Fitting a nanobody to a molybdopterin synthase sulfur carrier subunit

How do you grip a surface that is both greasy and charged? This site, on the sulfur carrier subunit of bacterial molybdopterin synthase, mixes prolines, leucines and a phenylalanine with arginines, whose long hydrocarbon stems end in a positive charge.

Here is the target: MPIVVRVPTPLRRLTNGQGEISVDVEGPISLSELIERLEGMFPGVKERLLDENGEIRRFVNLYVNDEDVRFLQGVQTQLKPGDVLSIVPAIAGGL

And here is our starting nanobody: EVQLVESGGGLVQAGGSLRLSCVASGIDISDDLLAWYRQPPGNERDWVATIVGGTAKYADSVKGRFTVSRDNAKNTLYLQMNSLEPEDTATYYCWDFLEDIWGQGTLVTVSS

Co-folded model of the target and the binder:
């Protein structure tokens, strides 16, 4: 089973208009490695998710199976085949 | 190169109105997430409003008084500010999510 990446509207111009991306993996990978794979598929995506220090951008929330990775292991959070990564801009009150 | 340029700030009496503009170049803002922030003198930037697609959200302190809108043909974001109060005095910045860039700001001063 692939990892499914859900892409918010403002990023879809980088993913050729796709709202969902399937990434095939053989076993567990870190979120940082998944982001590198996304960058290889769609140049420019990494810098919209991570800042210059490799940390998740202030105005981006990343969820693995509906859980915010900031409360897990951040960019070191492990994902497995069948997991879902959701990319969500922080829009309301908490920007 | 990608740039955001704010304009429309100035001095206004309490109860007055201003319309701010943020003109984008080097990027098409049509489907982008755009926001207005403000920075009172000597303070951090505070979120004011966000627009993505046809949906807008507002900070509680400005809800009902401020309206954000977008003119895709002019590649311009607007902030209509009504019923201004001295507490609205700040430098107002537009921000683009996709490029993570800010404009240079436009000063709004609301006198009592």
């Amino acid at each position: 089973m692939p990892i499914v990446v859900r892409v918010p509207t403002p990023l879809r111009r980088l993913t050729n208009g796709q709202g969902e991306i399937s990434v095939d993996v053989e076993g567990p990978i870190s979120l940082s490695e998944l982001i590198e794979r996304l960058e290889g598929m769609f140049p420019g995506v990494k810098e919209r998710l991570l800042d210059e220090n490799g940390e998740i951008r202030r105005f981006v929330n990343l969820y693995v199976n509906d859980e915010d990775v900031r409360f897990l292991q951040g960019v070191q959070t492990q994902l497995k085949p069948g997991d879902v990564l959701s990319i969500v801009p922080a829009i309301a009150g908490g920007l | 190169e990608v740039q955001l340029v704010e304009s429309g700030g100035g001095l206004v009496q309490a109860g007055g109105s201003l319309r701010l503009s943020c003109v984008a170049s080097g990027i098409d803002i049509s489907d982008d997430l755009l926001a207005w922030y403000r920075q009172p003198p000597g303070n951090e930037r505070d979120w004011v409003a966000t627009i993505v697609g046809g949906t807008a959200k507002y900070a509680d302190s400005v809800k009902g008084r401020f309206t954000v809108s977008r003119d895709n043909a002019k590649n311009t974001l607007y902030l209509q500010m009504n019923s201004l109060e001295p507490e609205d005095t700040a430098t107002y910045y537009c921000w683009d999510f996709l490029e993570d860039i800010w404009g240079q700001g436009t000063l709004v001063t609301v006198s009592s």

Numbering runs sequentially along each chain, without an antibody scheme. Every structure and every change in binding comes from computation, and none has been checked by experiment. We compare each mutant with the best design so far, which we call the reference.

We begin in the binder's CDR1 with D28Q, where the aspartate makes a backbone hydrogen bond with target R13. After D28Q, the predicted affinity is about the same. The bond persists, which suggests it does not need the acid, and binder K57 picks up a contact with target L95. We keep D28.

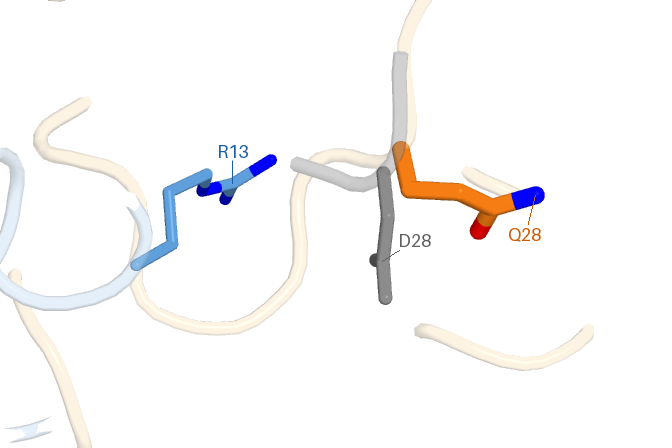
D28Q beside target R13, with the old side chain in gray, the new one in orange and the target in blue. Each close-up shows one of several predicted models, with close polar atoms joined by dashes; the text counts only contacts that most of the models share.

In CDR3 we try F97Y. The phenylalanine lies against target P10, L11, R57, V60 and P89, with a backbone hydrogen bond to R57. This swap yields a looser binder in the prediction. Tyrosine touches only target P10 and F59, and binder D100 stops packing against target R57, although binder D32 gains a salt bridge to target R13. The hydroxyl probably fits poorly in this greasy hollow. F97 stays.

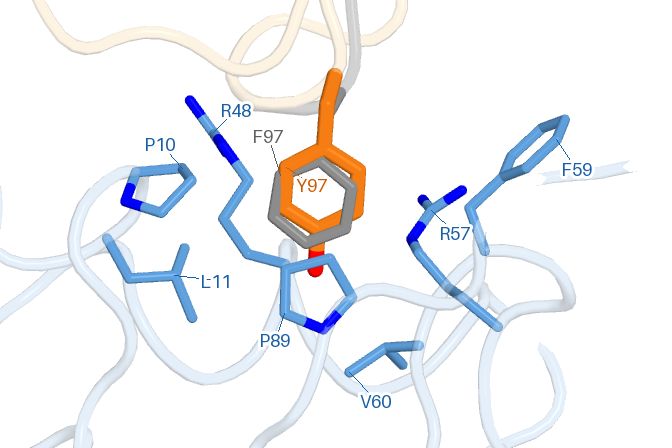
F97Y among target P10, L11, R57, F59, V60 and P89.

Now take D28L/D32Y/F97L, which changes that same phenylalanine, the aspartate bonded to target R13, and CDR1's D32, which grazes target P10 and R13. The predicted call: far worse. No reliable bound arrangement emerges. Losing the ring at 97 may matter, but we cannot divide the blame, and we adopt none of these swaps.

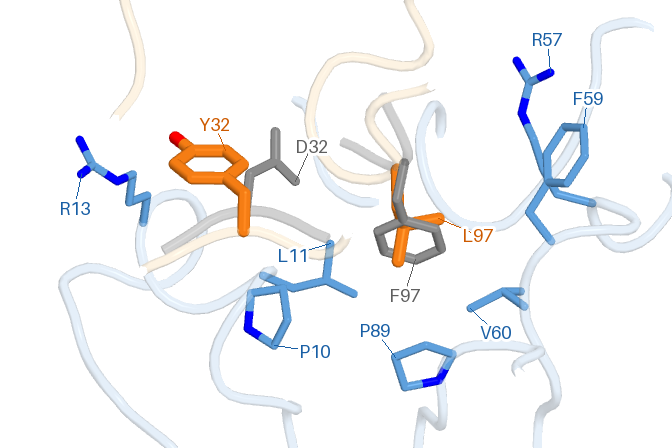
F97L and D32Y near target P10, L11, R13, V60 and P89.

W95M replaces a CDR3 tryptophan that rests on target F59. After this swap, the computed affinity is far lower, and the complex cannot be placed with confidence. A flexible methionine presumably cannot replace a broad ring, either against F59 or as support for the binder's own loop. The tryptophan stays.

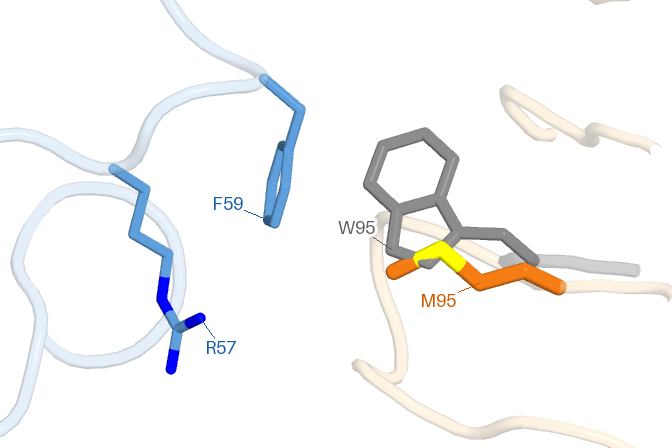
W95M next to target R57 and F59.

D100E lengthens a CDR3 acid that lies along target R57 and forms a salt bridge with it. The mutant is predicted to be equivalent to the reference. Glutamate preserves both interactions, so the flexible arginine seems to accommodate either length. The reference is unchanged.

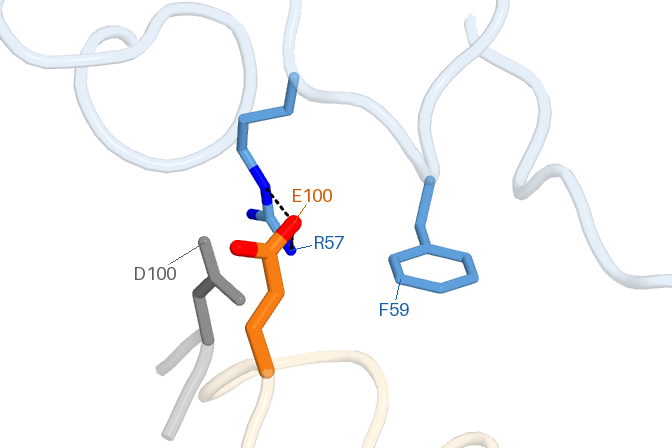
D100E with target R57 and F59.

Nearby is L98F. The binder's leucine touches target R13 and R48 and makes a backbone hydrogen bond with R48. The predicted call: better. Phenylalanine retains all of that and also reaches target L11 and L14. The larger, flat side chain likely fills a hydrophobic pocket flanked by the arginines. This mutant becomes the reference.

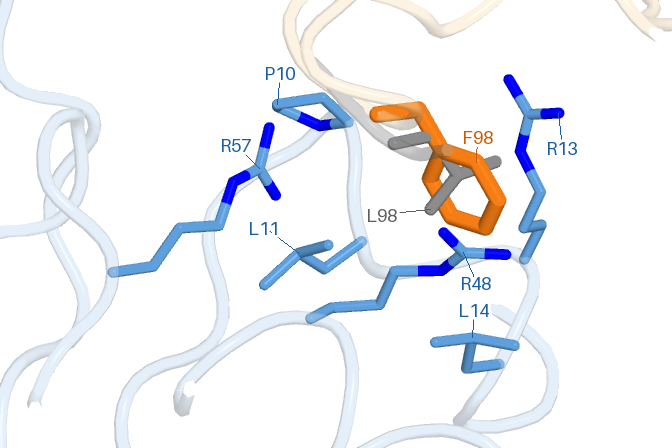
L98F among target L11, R13, L14 and R48.

T55I/F98L/D100P combines a CDR2 threonine that has no lasting target contact, the ring we just installed, and the acid paired with target R57. After these swaps, the modelled affinity is far lower, with no dependable binding geometry. The ring and the charge are both gone, and proline may distort CDR3, but the effects cannot be separated here. We keep the reference.

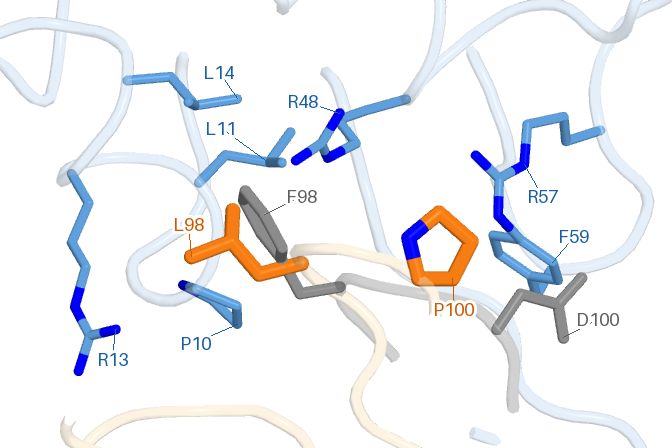
F98L and D100P near target L11, R13, L14, R48 and R57.

Next comes T50A/K57E/D100Q. In CDR2, T50 contacts target I91 and L95, and K57 contacts target L95, while CDR3's D100 still pairs with target R57. Together, the swaps yield a tighter predicted binder. Alanine only brushes its neighbors, and glutamate remains against L95. Glutamine gives up the salt bridge, but stays along target R57 and hydrogen bonds to the backbone of target R48. Binder W102 also settles onto target F59. These new contacts may explain the gain, though no single swap can claim it. All three go into the reference.

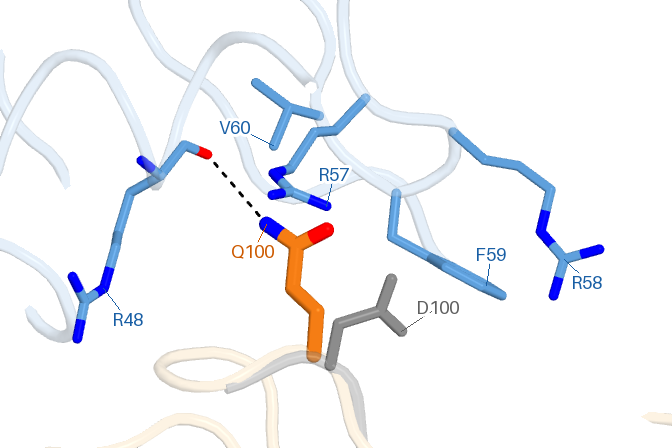
D100Q with target R48, R57 and F59.

E57K puts lysine back in place of the binder glutamate touching target L95. The predicted call: no difference. Lysine makes no persistent contact, so neither the charge nor that contact seems important, and the preceding gain probably owes more to the other swaps. E57 stays.

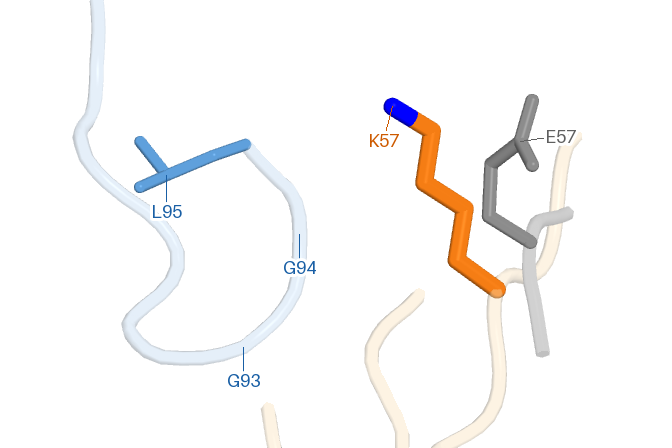
E57K near target G93, G94 and L95.

Also in CDR2, V52L enlarges a valine that sits against target T9. After V52L, the predicted affinity is higher. Leucine keeps T9 and extends to target P10, so its extra carbon plausibly buries more nonpolar surface. We carry L52 into the reference.

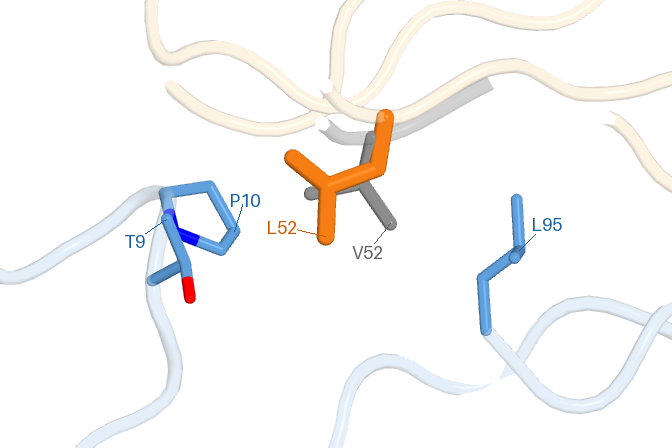
V52L beside target T9 and P10.

D32M changes the CDR1 aspartate that only skims target P10 and R13. This swap yields a much looser binder in the model. Methionine does lie against R13, so the contacts do not explain the loss. The acid may offset the arginine's charge or help shape the binder's loop. We retain D32.

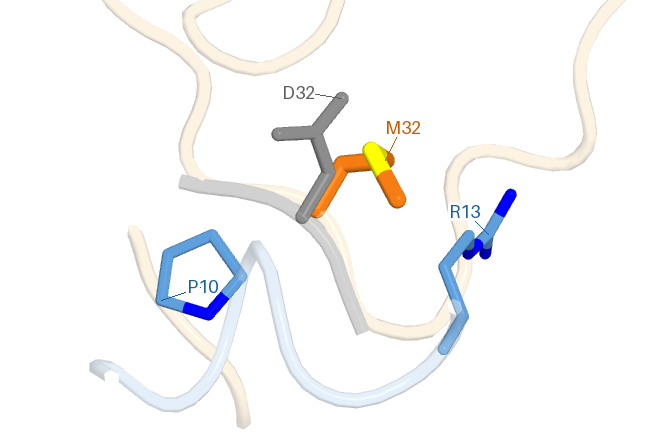
D32M beside target P10 and R13.

Now we try F98L alone, removing the ring that sits among target L11, R13, L14 and R48. The predicted call: far worse. Leucine keeps the backbone hydrogen bond and touches L11, R13 and L14, but no longer packs against R48. A new salt bridge from binder D32 to target R13 does not rescue it. Leucine appears too small to fill the pocket well, and F98 stays.

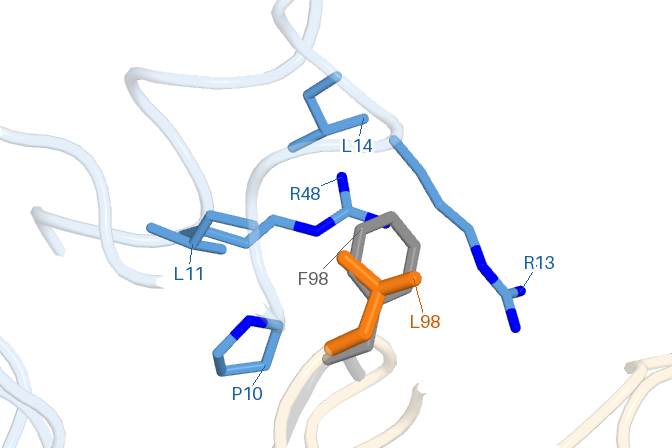
F98L among target L11, R13, L14 and R48.

F98Y adds a hydroxyl to the same ring in the same pocket. After this swap, the computed affinity is essentially unchanged. Tyrosine reproduces the phenylalanine's contacts, so there seems to be room for a hydroxyl here, unlike at binder position 97. We stay with phenylalanine.

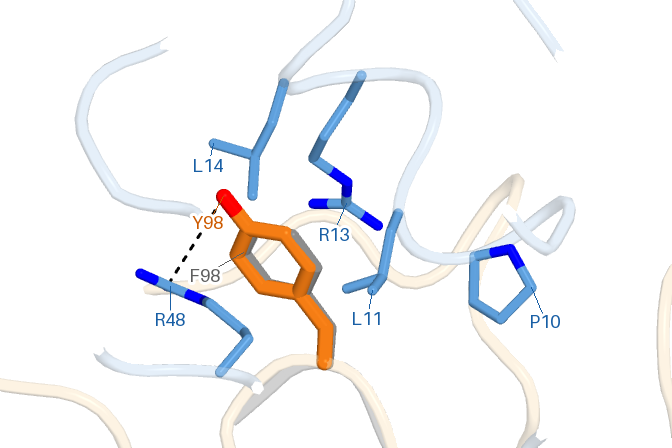
F98Y among target L11, R13, L14 and R48.

F98D offers an acid in place of the ring between target R13 and R48. It yields a far looser predicted binder, for which no credible pose is found. Despite the nearby positive charges, this pocket seems to want nonpolar bulk, and a short carboxylate would be costly to bury against the target's leucines. The reference stands.

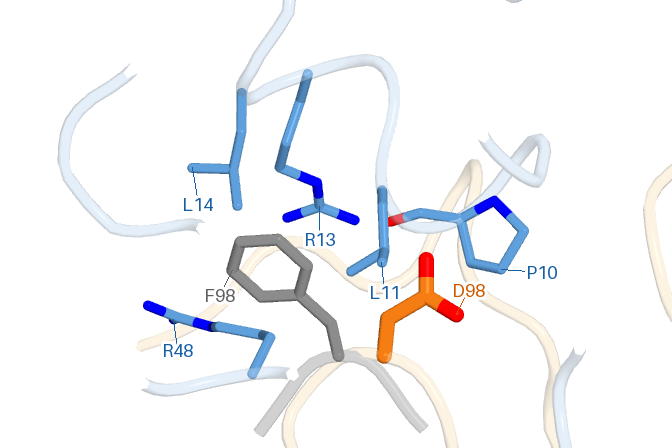
F98D, laid onto the earlier design's pose, with target L11, R13, L14 and R48.

Back in CDR2, I51L alters a residue that only grazes target L95. The predicted call: no difference. Leucine makes the same glancing contact, so the shift in branching probably matters little to the target. We keep I51.

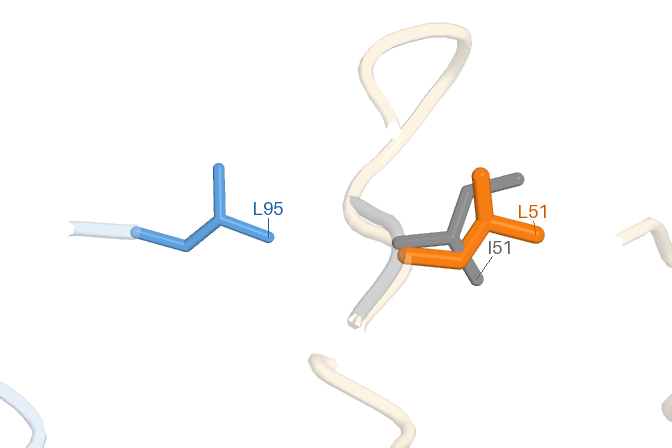
I51L near target L95.

Consider I27D/L33T/A50S. In CDR1, I27 brushes target R13, and L33 lies against target P10, P89, I91 and L95. CDR2's A50 lightly touches target I91 and L95. After these swaps, the predicted affinity is lower. Aspartate gains a salt bridge to R13, and serine still makes only light contact. Threonine hydrogen bonds to the backbone of L95 but loses P89 and I91. Elsewhere, binder L52 and T55 meet target L95 and binder F97 meets target I91, while binder Q100 loses its hydrogen bond. The new polar contacts may not repay what is lost, but no swap is isolated, and we take none.

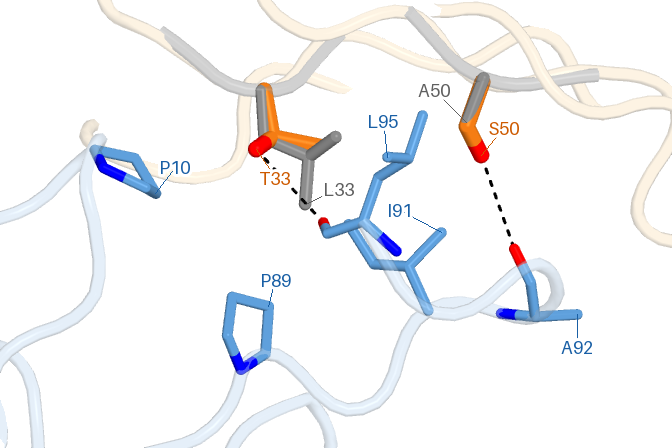
L33T and A50S with target P10, P89, I91, A92 and L95.

Our best design therefore carries T50A/V52L/K57E/L98F/D100Q. It is predicted to bind far better than the starting nanobody, with a confidently modelled interface.

Its sequence is: EVQLVESGGGLVQAGGSLRLSCVASGIDISDDLLAWYRQPPGNERDWVAAILGGTAEYADSVKGRFTVSRDNAKNTLYLQMNSLEPEDTATYYCWDFFEQIWGQGTLVTVSS

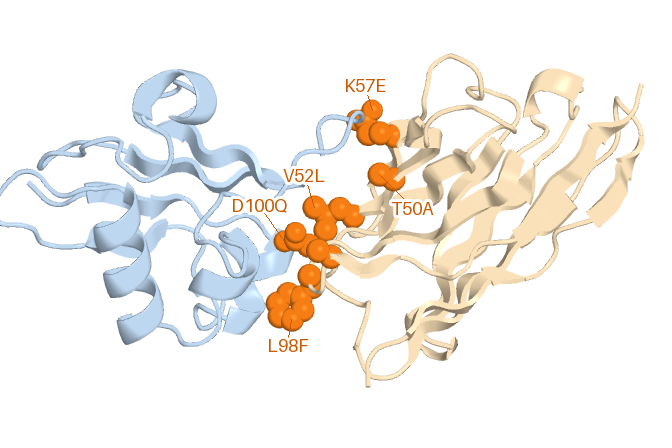
The final complex, with the target in pale blue, the binder in pale orange and the changed side chains as orange spheres.

So what does this target want? The predictions favor an aromatic core in the binder's CDR3: tryptophan at 95 against target F59, phenylalanine at 97 over target P10, L11, V60 and P89, and phenylalanine or tyrosine at 98 among target L11, R13, L14 and R48. They also favor leucine at binder position 52, covering target T9 and P10. Binder L33 extends the nonpolar surface, while framework Y37 and W102 meet target F59 and framework W47 meets target A92 and G93, though none of these is tested alone.

Around that core, the predictions favor keeping binder D32. Binder E99, never varied, pairs with target R48, and Q100 reaches that residue's backbone, while binder positions 28, 51 and 57 tolerate the alternatives tried. The models argue against methionine at binder position 32 or 95, a hydroxyl on the ring at 97, and leucine or an acid at 98. Above all, they favor filling the nonpolar space beside the target's arginines, and give no support for trading that packing for an extra salt bridge.